# Mutating a minibinder against corrinoid adenosyltransferase

The target is a corrinoid adenosyltransferase from the PVC group of bacteria.

Target sequence: MRSGKMRVATGKGDDGKTRFGGREYFKDDLLIEALGQLDELVSALGMVYLYEPHWDMRAEIREIQDRLLMCARWLCATACGDETDSGELTAFLEELTRKCERLEQELHLEPRQVLPGENMSSTYLDHARVVARRCERRLVSLKRDGEVDPDVVLKVANRLSDYLWLLARRADLQVH

Starting binder sequence: GRSDEEILEALEEKIEELQERVLEGDSEAAKALRDYRIILEMAREFGFDNMEEKLKEVAENMGLDAEAFLKAYEAVA

Backbone model:
Amino acid sequence: MRSGKMRVATGKGDDGKTRFGGREYFKDDLLIEALGQLDELVSALGMVYLYEPHWDMRAEIREIQDRLLMCARWLCATACGDETDSGELTAFLEELTRKCERLEQELHLEPRQVLPGENMSSTYLDHARVVARRCERRLVSLKRDGEVDPDVVLKVANRLSDYLWLLARRADLQVH
Amino acid sequence: GRSDEEILEALEEKIEELQERVLEGDSEAAKALRDYRIILEMAREFGFDNMEEKLKEVAENMGLDAEAFLKAYEAVA
Repeated sequence: MRSGKMRVATGKGDDGKTRFGGREYFKDDLLIEALGQLDELVSALGMVYLYEPHWDMRAEIREIQDRLLMCARWLCATACGDETDSGELTAFLEELTRKCERLEQELHLEPRQVLPGENMSSTYLDHARVVARRCERRLVSLKRDGEVDPDVVLKVANRLSDYLWLLARRADLQVH
Repeated sequence: GRSDEEILEALEEKIEELQERVLEGDSEAAKALRDYRIILEMAREFGFDNMEEKLKEVAENMGLDAEAFLKAYEAVA
């Protein structure tokens, strides 16, 4: 049973390179940076999940994490020249947009500077928001480079940062 | 009939399977994965009593296909 041990610390990548799609990349290539930022955003949402008190929102945070992994998969496939279908990601973008519009109507927020730190849930939501904004900046850099067009993934990152901001404001208002 | 613990294990196993398929580019698996994520969080919060009725209500409230949602649960229950 224990003939197949998993090895984590293998030394692969010690030379500053990584592989996928049959290609080798430097770890600071723009594509690798964008993928790393998507990974960081998924990780930041893990903290949001752990501190989310409402079951339905916990399920939604998991769905967002799943969709961000789809974004990373889509970006890798596109960069490798594989055929890709952005239909599910476009549908996710539209869903995020509708959710933002609904929250804006429900919350009646005024434009004000907000200092994170009112509660654990909203604080982690605000942190995930700024991680999403950094992810967006790396995707913009990738787009400007011209080798890979992140297209729908960039739009998702942009919209998700808006949604996370709105969710943080709702979490502050719930005060329960 | 499975026990509550057996259903939770089956849900987690199904989620892992679907997540792997999503990471491999299977976009149809993403819809199923959403359903199982919702079912899992419901079960953790409320337990399994009256699950079919709860699932119908949740599907209507979230705009999900109630028949597909219930079939997802029946596959693991």

None of these binders has been made or tested, so every structure and binding effect described here is a prediction.

## Gln19Glu/Leu23Ala/Phe46Pro

Gln19Glu/Leu23Ala/Phe46Pro is expected to hurt binding badly, and the starting design remains the reference. The variant has no reliable placement on the target. Originally, Leu23 in the binder's first helix rests against target Leu69, and Phe46 in the second rests against target Trp55. Alanine offers less surface, proline can disrupt a helix, and Glu19 brings a negative charge near target Asp66. Any of these could contribute.

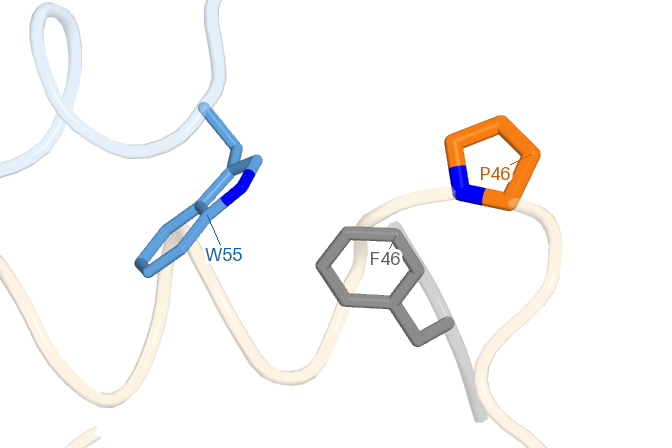
Phe46Pro overlaid on the reference pose near Trp55, with the old side chain gray, the new one orange and target residues blue. Only one of the repeated predictions is pictured each time, with dashes for its possible hydrogen bonds; the discussion ignores those that don't recur across predictions.

## Val22Ala/Val58Ala/Met62Phe

Val22Ala/Val58Ala/Met62Phe is expected to help, and it becomes the reference. Phe62, in the binder's third helix, keeps methionine's contact with target Trp55 and adds target Asp56. Ala22 and Ala58 only graze target Met70 and Trp55, respectively, where the valines packed. Meanwhile, binder Leu23 gains Met70, Ile38 gains Trp55, and Gln19 forms a hydrogen bond to target Asp66. The smaller side chains may let their neighbors settle closer, though no single mutation can be credited.

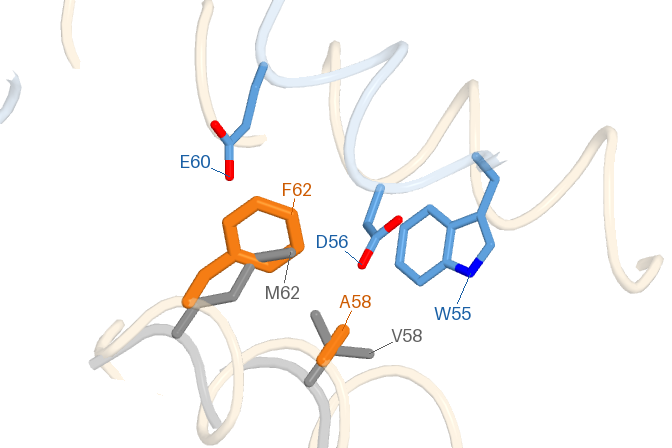
Met62Phe and Val58Ala beside target Trp55, Asp56 and Glu60.

## Leu11Met/Gln19Arg/Arg37His

With Leu11Met/Gln19Arg/Arg37His, binding is expected to suffer greatly, so the reference stands. Two of the replaced residues engage target Asp66: Gln19 by a hydrogen bond and Arg37 by a salt bridge. Leu11 has no lasting contact with the target. Arginine and histidine can both partner an aspartate, and the variant yields no dependable pose to inspect, so the contacts leave this loss unexplained.

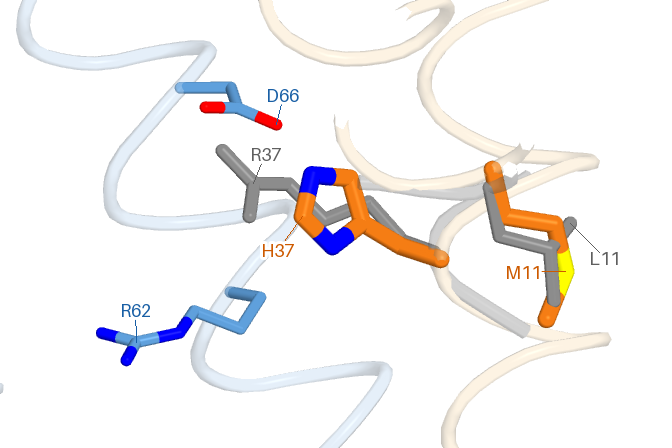
Arg37His and Leu11Met overlaid on the reference pose, with target Arg62 and Asp66.

## Leu23Asp/Arg37Tyr/Glu45Phe

Leu23Asp/Arg37Tyr/Glu45Phe is expected to do serious harm and is dropped. No clear binding arrangement emerges. Aspartate puts a charge where Leu23 meets the greasy target residues Leu69 and Met70. The other two mutations remove the binder's half of two salt bridges, Arg37 to target Asp66 and Glu45 to target Arg58. Their aromatic replacements may also be difficult to fit.

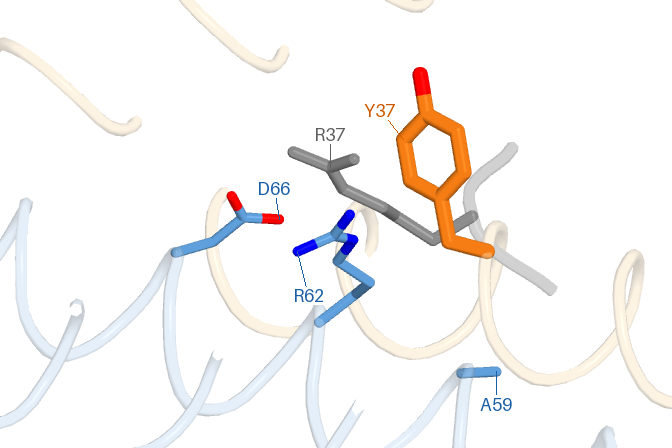
Arg37Tyr overlaid on the reference pose near target Ala59, Arg62 and Asp66.

## Leu33Tyr/Arg34Glu/Ile38Val

Leu33Tyr/Arg34Glu/Ile38Val is expected to hurt severely, leaving the reference unchanged and the variant's position uncertain. All three sites lie on the binder's second helix. Arg34 lies against target Glu63, so glutamate could create repulsion there. Tyrosine may crowd target Asp66, where Leu33 fits, and valine trims the side chain that Ile38 offers to target Trp55.

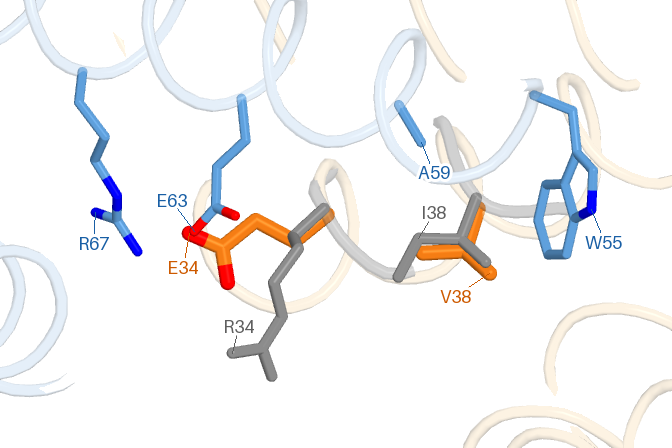
Arg34Glu and Ile38Val overlaid on the reference pose among target Trp55, Ala59, Glu63 and Arg67.

## Leu23Ala/Ala30Val/Arg34Leu

A large loss of binding is expected from Leu23Ala/Ala30Val/Arg34Leu, which finds no convincing pose and is set aside. In the reference, binder Leu23 and Ala30 both touch target Met70. Shrinking one while adding a branched side chain at the other may spoil that fit. Leu34 also lacks the positive charge that suits neighboring target Glu63.

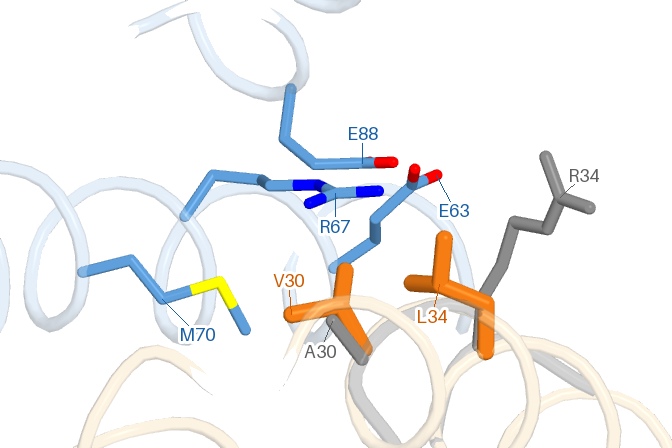
Arg34Leu and Ala30Val overlaid on the reference pose with target Glu63, Arg67, Met70 and Glu88.

## Arg44Met/Ala58Leu/Phe62Met

Arg44Met/Ala58Leu/Phe62Met is expected to weaken binding sharply, and the reference is kept. The variant cannot be placed with confidence. Binder Arg44 only brushes target Tyr49, so it has little direct contact to lose. The other mutations remove the Phe62 ring from target Trp55 and Asp56 and enlarge binder position 58 nearby. The starting design accommodates Met62, which suggests that reverting this residue is not the whole explanation.

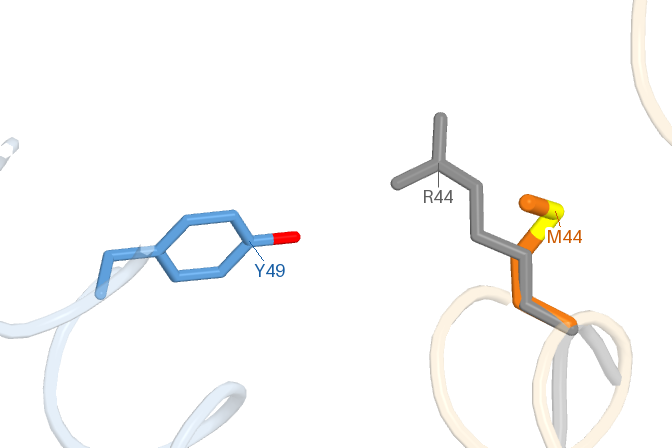
Arg44Met overlaid on the reference pose beside target Tyr49.

## Leu23Met/Glu41Tyr/Arg44Tyr

Leu23Met/Glu41Tyr/Arg44Tyr is expected to hurt a great deal and is not carried forward. Binder Glu41 does several jobs in the reference: it hydrogen-bonds to target Tyr49, forms a salt bridge with Arg58 and lies against Ala59. Tyrosine loses the charge and adds bulk, as it also does at position 44 by swapping in a rigid ring. Met23 remains hydrophobic but changes shape against target Leu69 and Met70. Without a credible pose, these effects cannot be separated.

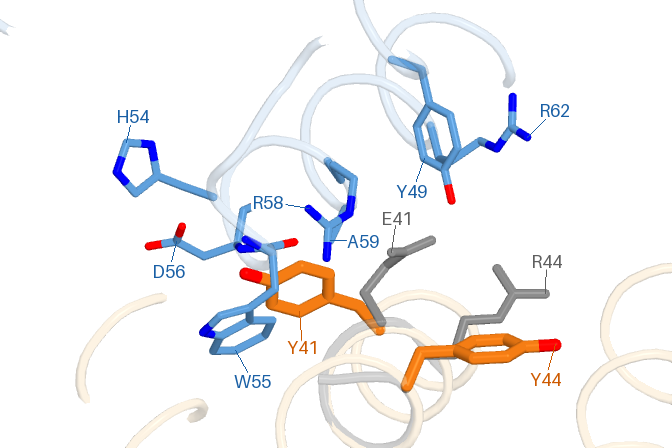
Glu41Tyr and Arg44Tyr overlaid on the reference pose near target Tyr49, Trp55, Arg58 and Ala59.

## Glu24Ala/Glu41Gln/Arg44Lys

Glu24Ala/Glu41Gln/Arg44Lys is expected to be very damaging, so the reference holds. The binder again lacks a well-defined pose. Glu24 and Arg44 make only glancing contact with target Arg73 and Tyr49, respectively, which makes Glu41Gln the likeliest suspect. Glutamine has nearly the same shape as glutamate but cannot form a salt bridge with target Arg58, hinting that the charge itself matters.

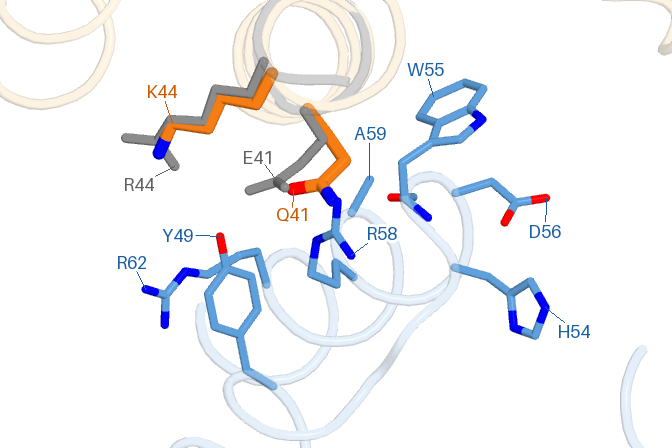
Glu41Gln and Arg44Lys overlaid on the reference pose near target Tyr49, Trp55 and Arg58.

## Gln19Arg/Ala30Ser/Arg37His

Gln19Arg/Ala30Ser/Arg37His is expected to help binding and takes over as the reference. Arg19 replaces a hydrogen bond to target Asp66 with a salt bridge. His37 hydrogen-bonds to the same aspartate and packs against target Ala59 and Arg62, probably easing the repulsion between Arg37 and Arg62. Ser30 trades alanine's contact with target Met70 for hydrogen bonds to target Arg67 and Glu88, while binder Ser27 loosens its contact with Glu88.

The same Arg19 and His37 fared very poorly alongside Leu11Met. The difference therefore lies in keeping Leu11, adding Ser30, or both.

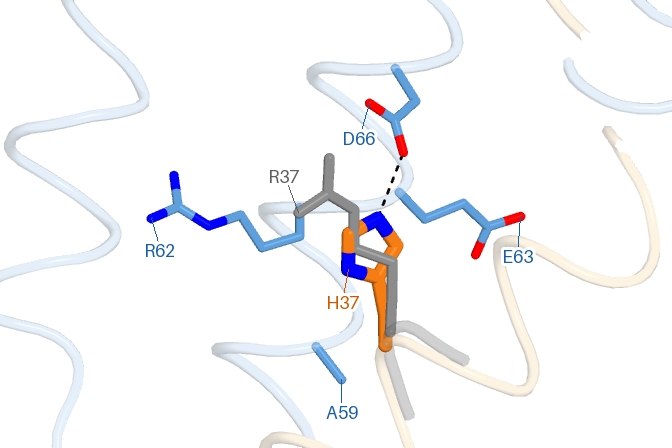
Arg37His among target Ala59, Arg62, Glu63 and Asp66.

## Ser27Ala/Arg34Tyr/Phe46Met

Ser27Ala/Arg34Tyr/Phe46Met is expected to hurt substantially and is discarded. Here the binder adopts a different pose. Arg34 had formed salt bridges with target Glu63 and Glu95, whereas Tyr34 sits against target Val42, Arg62, Gln65 and Asp66, hydrogen-bonding to the last. Met46 gives up phenylalanine's contact with target Trp55 and just skims target Tyr51, and Ala27 makes no consistent contact. Tyrosine's new partners apparently do not make up for the lost arrangement.

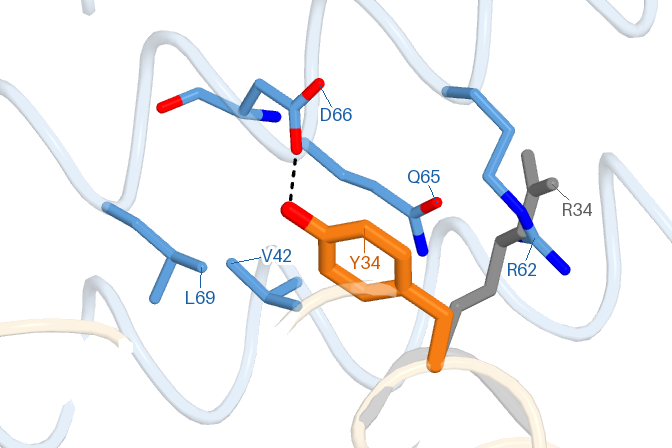
Arg34Tyr with the earlier binder overlaid on the new pose, near target Val42, Arg62, Gln65 and Asp66.

## Ser27Ala/Leu33Ala/Arg34Leu

For Ser27Ala/Leu33Ala/Arg34Leu, the expected effect is a steep drop in binding, and the reference stays. No trustworthy pose results. Leu34 cannot reproduce the salt bridges to target Glu63 and Glu95, and Ala33 removes most of the side chain lying against target Asp66. Ser27 has only a faint contact with target Glu88, so its replacement probably matters less.

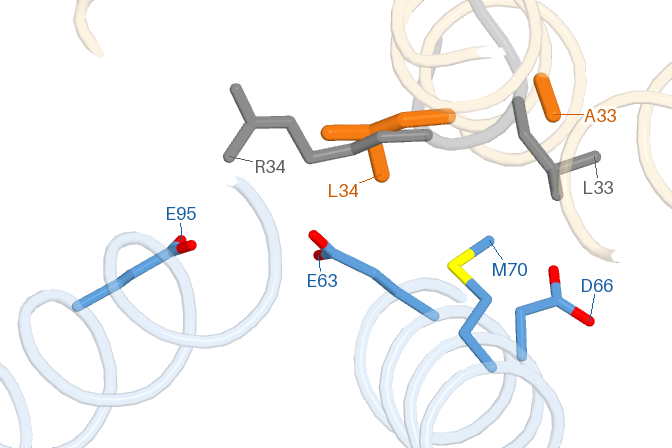
Arg34Leu and Leu33Ala overlaid on the reference pose with target Glu63, Asp66, Met70 and Glu95.

## Glu24Asp/Phe46Glu/Phe69Met

Glu24Asp/Phe46Glu/Phe69Met is expected to help, making it the new reference. Asp24 forms a salt bridge with target Arg73, where the longer glutamate had no persistent contact. Glu46 replaces phenylalanine's packing against target Trp55 with a hydrogen bond, presumably to the ring NH. A tryptophan can thus take a polar partner as well as greasy ones. Binder position 69, in the fourth helix, has no regular target contact before or after. How the three mutations share the gain is unknown.

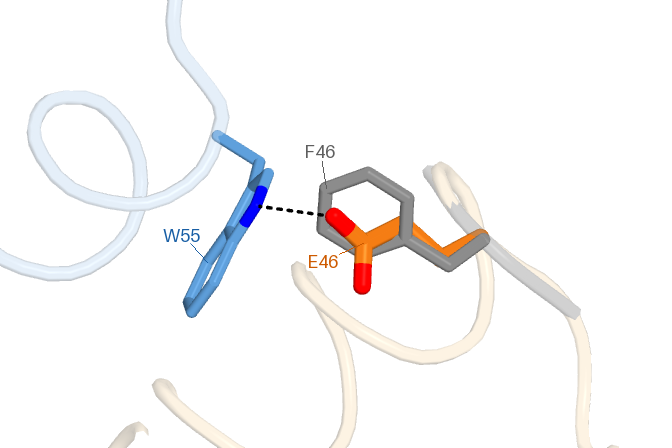
Phe46Glu beside target Trp55.

## Ser30Lys/Leu33Phe/Glu46Gln

Ser30Lys/Leu33Phe/Glu46Gln is expected to hurt heavily and is left behind, with no settled pose. Lysine puts a long, positive side chain where Ser30 hydrogen-bonds to target Arg67, inviting both crowding and repulsion. Phenylalanine may be too bulky for Leu33's place against target Asp66. Gln46 could in principle still hydrogen-bond to target Trp55, so it is the mildest change chemically.

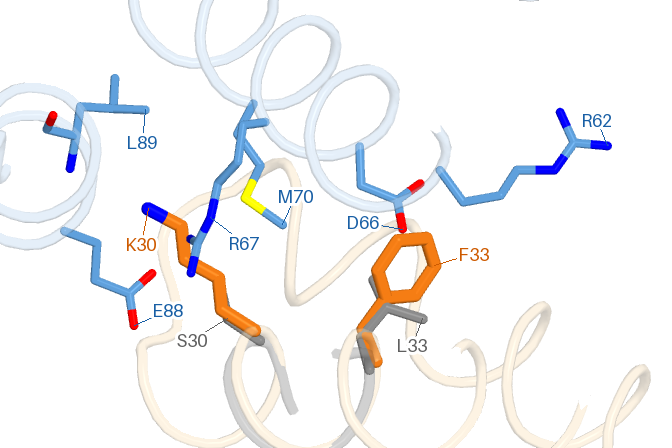
Ser30Lys and Leu33Phe overlaid on the reference pose near target Asp66, Arg67, Met70 and Glu88.

## Asp24Leu/Glu41Phe/Phe62Tyr

Binding is expected to fall considerably with Asp24Leu/Glu41Phe/Phe62Tyr, so the reference is retained. The variant's placement is unresolved. Two acidic binder residues become hydrophobic, ruling out Asp24's salt bridge to target Arg73 and Glu41's bonds to target Arg58 and Tyr49. Tyr62 adds a hydroxyl to the ring that meets target Trp55 and Asp56, with an effect that cannot be read separately.

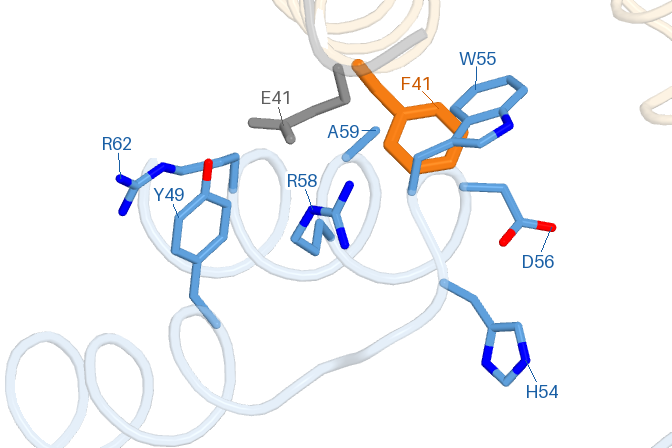
Glu41Phe overlaid on the reference pose near target Tyr49, Trp55, Arg58 and Ala59.

## Leu33Phe/Ile38His/Glu41Lys

Leu33Phe/Ile38His/Glu41Lys is expected to hurt markedly and is not kept. It has no secure pose either. Lys41 reverses the charge facing target Arg58, likely turning attraction into repulsion. His38 puts a polar ring where isoleucine packs against target Trp55, and Phe33 again adds bulk beside target Asp66.

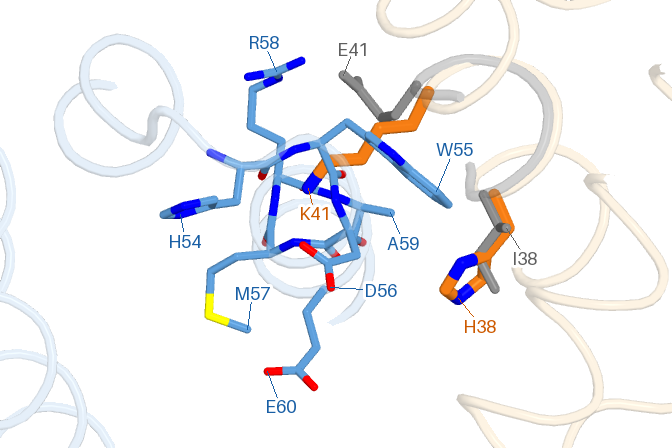
Glu41Lys and Ile38His overlaid on the reference pose near target Trp55, Arg58 and Ala59.

## His37Arg/Ile38Asp/Met42Trp

His37Arg/Ile38Asp/Met42Trp is expected to cost much of the binding, and the reference is unchanged. No firm pose is found. Binder Ile38 and Met42 both lie against target Trp55, where aspartate is a poor match for the ring face and a second tryptophan may not fit. Arg37 restores a positive charge beside target Arg62, but earlier references tolerate it, so the other two mutations seem more likely to be responsible.

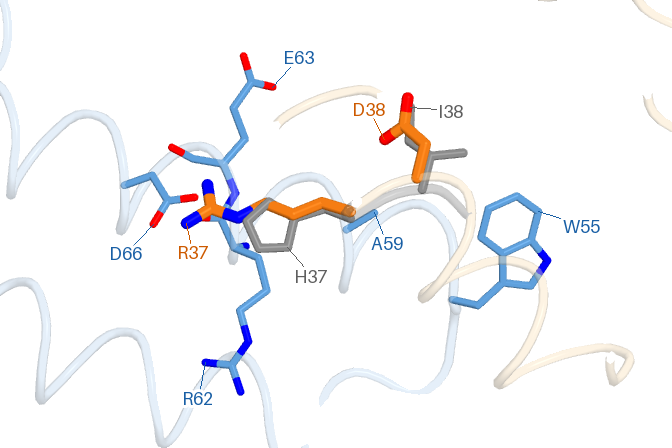
His37Arg and Ile38Asp overlaid on the reference pose near target Trp55, Arg62, Glu63 and Asp66.

## What the target wants from a binder

The best design combines Val22Ala/Val58Ala/Met62Phe, Gln19Arg/Ala30Ser/Arg37His and Glu24Asp/Phe46Glu/Phe69Met. It is predicted to bind far better than the starting design, with a confidently modelled interface.

Final binder sequence: GRSDEEILEALEEKIEELRERALDGDSEASKALRDYHIILEMAREEGFDNMEEKLKEAAENFGLDAEAMLKAYEAVA

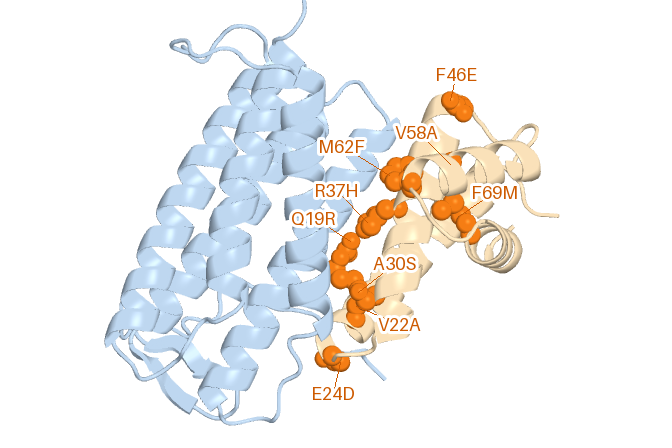
The final complex, with the target pale blue, the binder pale orange and side chains that differ from the start as orange spheres.

Because mutations always came in threes, preferences at individual positions are inferences. The predictions favor surrounding target Trp55 with hydrophobic side chains at binder positions 38, 42 and 62 (isoleucine, methionine and phenylalanine), joined by a hydrogen bond from Glu46. They also favor leucine at position 23, against target Leu69 and Met70, and at position 33, against target Asp66.

Elsewhere, they favor matched charges. Binder Glu41 and Glu45 pair with target Arg58, and Glu41 and Arg44 also hydrogen-bond to target Tyr49. Binder Asp24 meets target Arg73, Arg34 meets target Glu63 and Glu95, and Arg19 and His37 share target Asp66. A small, polar Ser30 suits target Arg67.

The changes to avoid are removing or reversing the charge of binder Arg34 or Glu41, replacing Leu23, Leu33 or Ile38, and putting valine or lysine at position 30. Every variant containing one of these is predicted to bind much worse than its reference.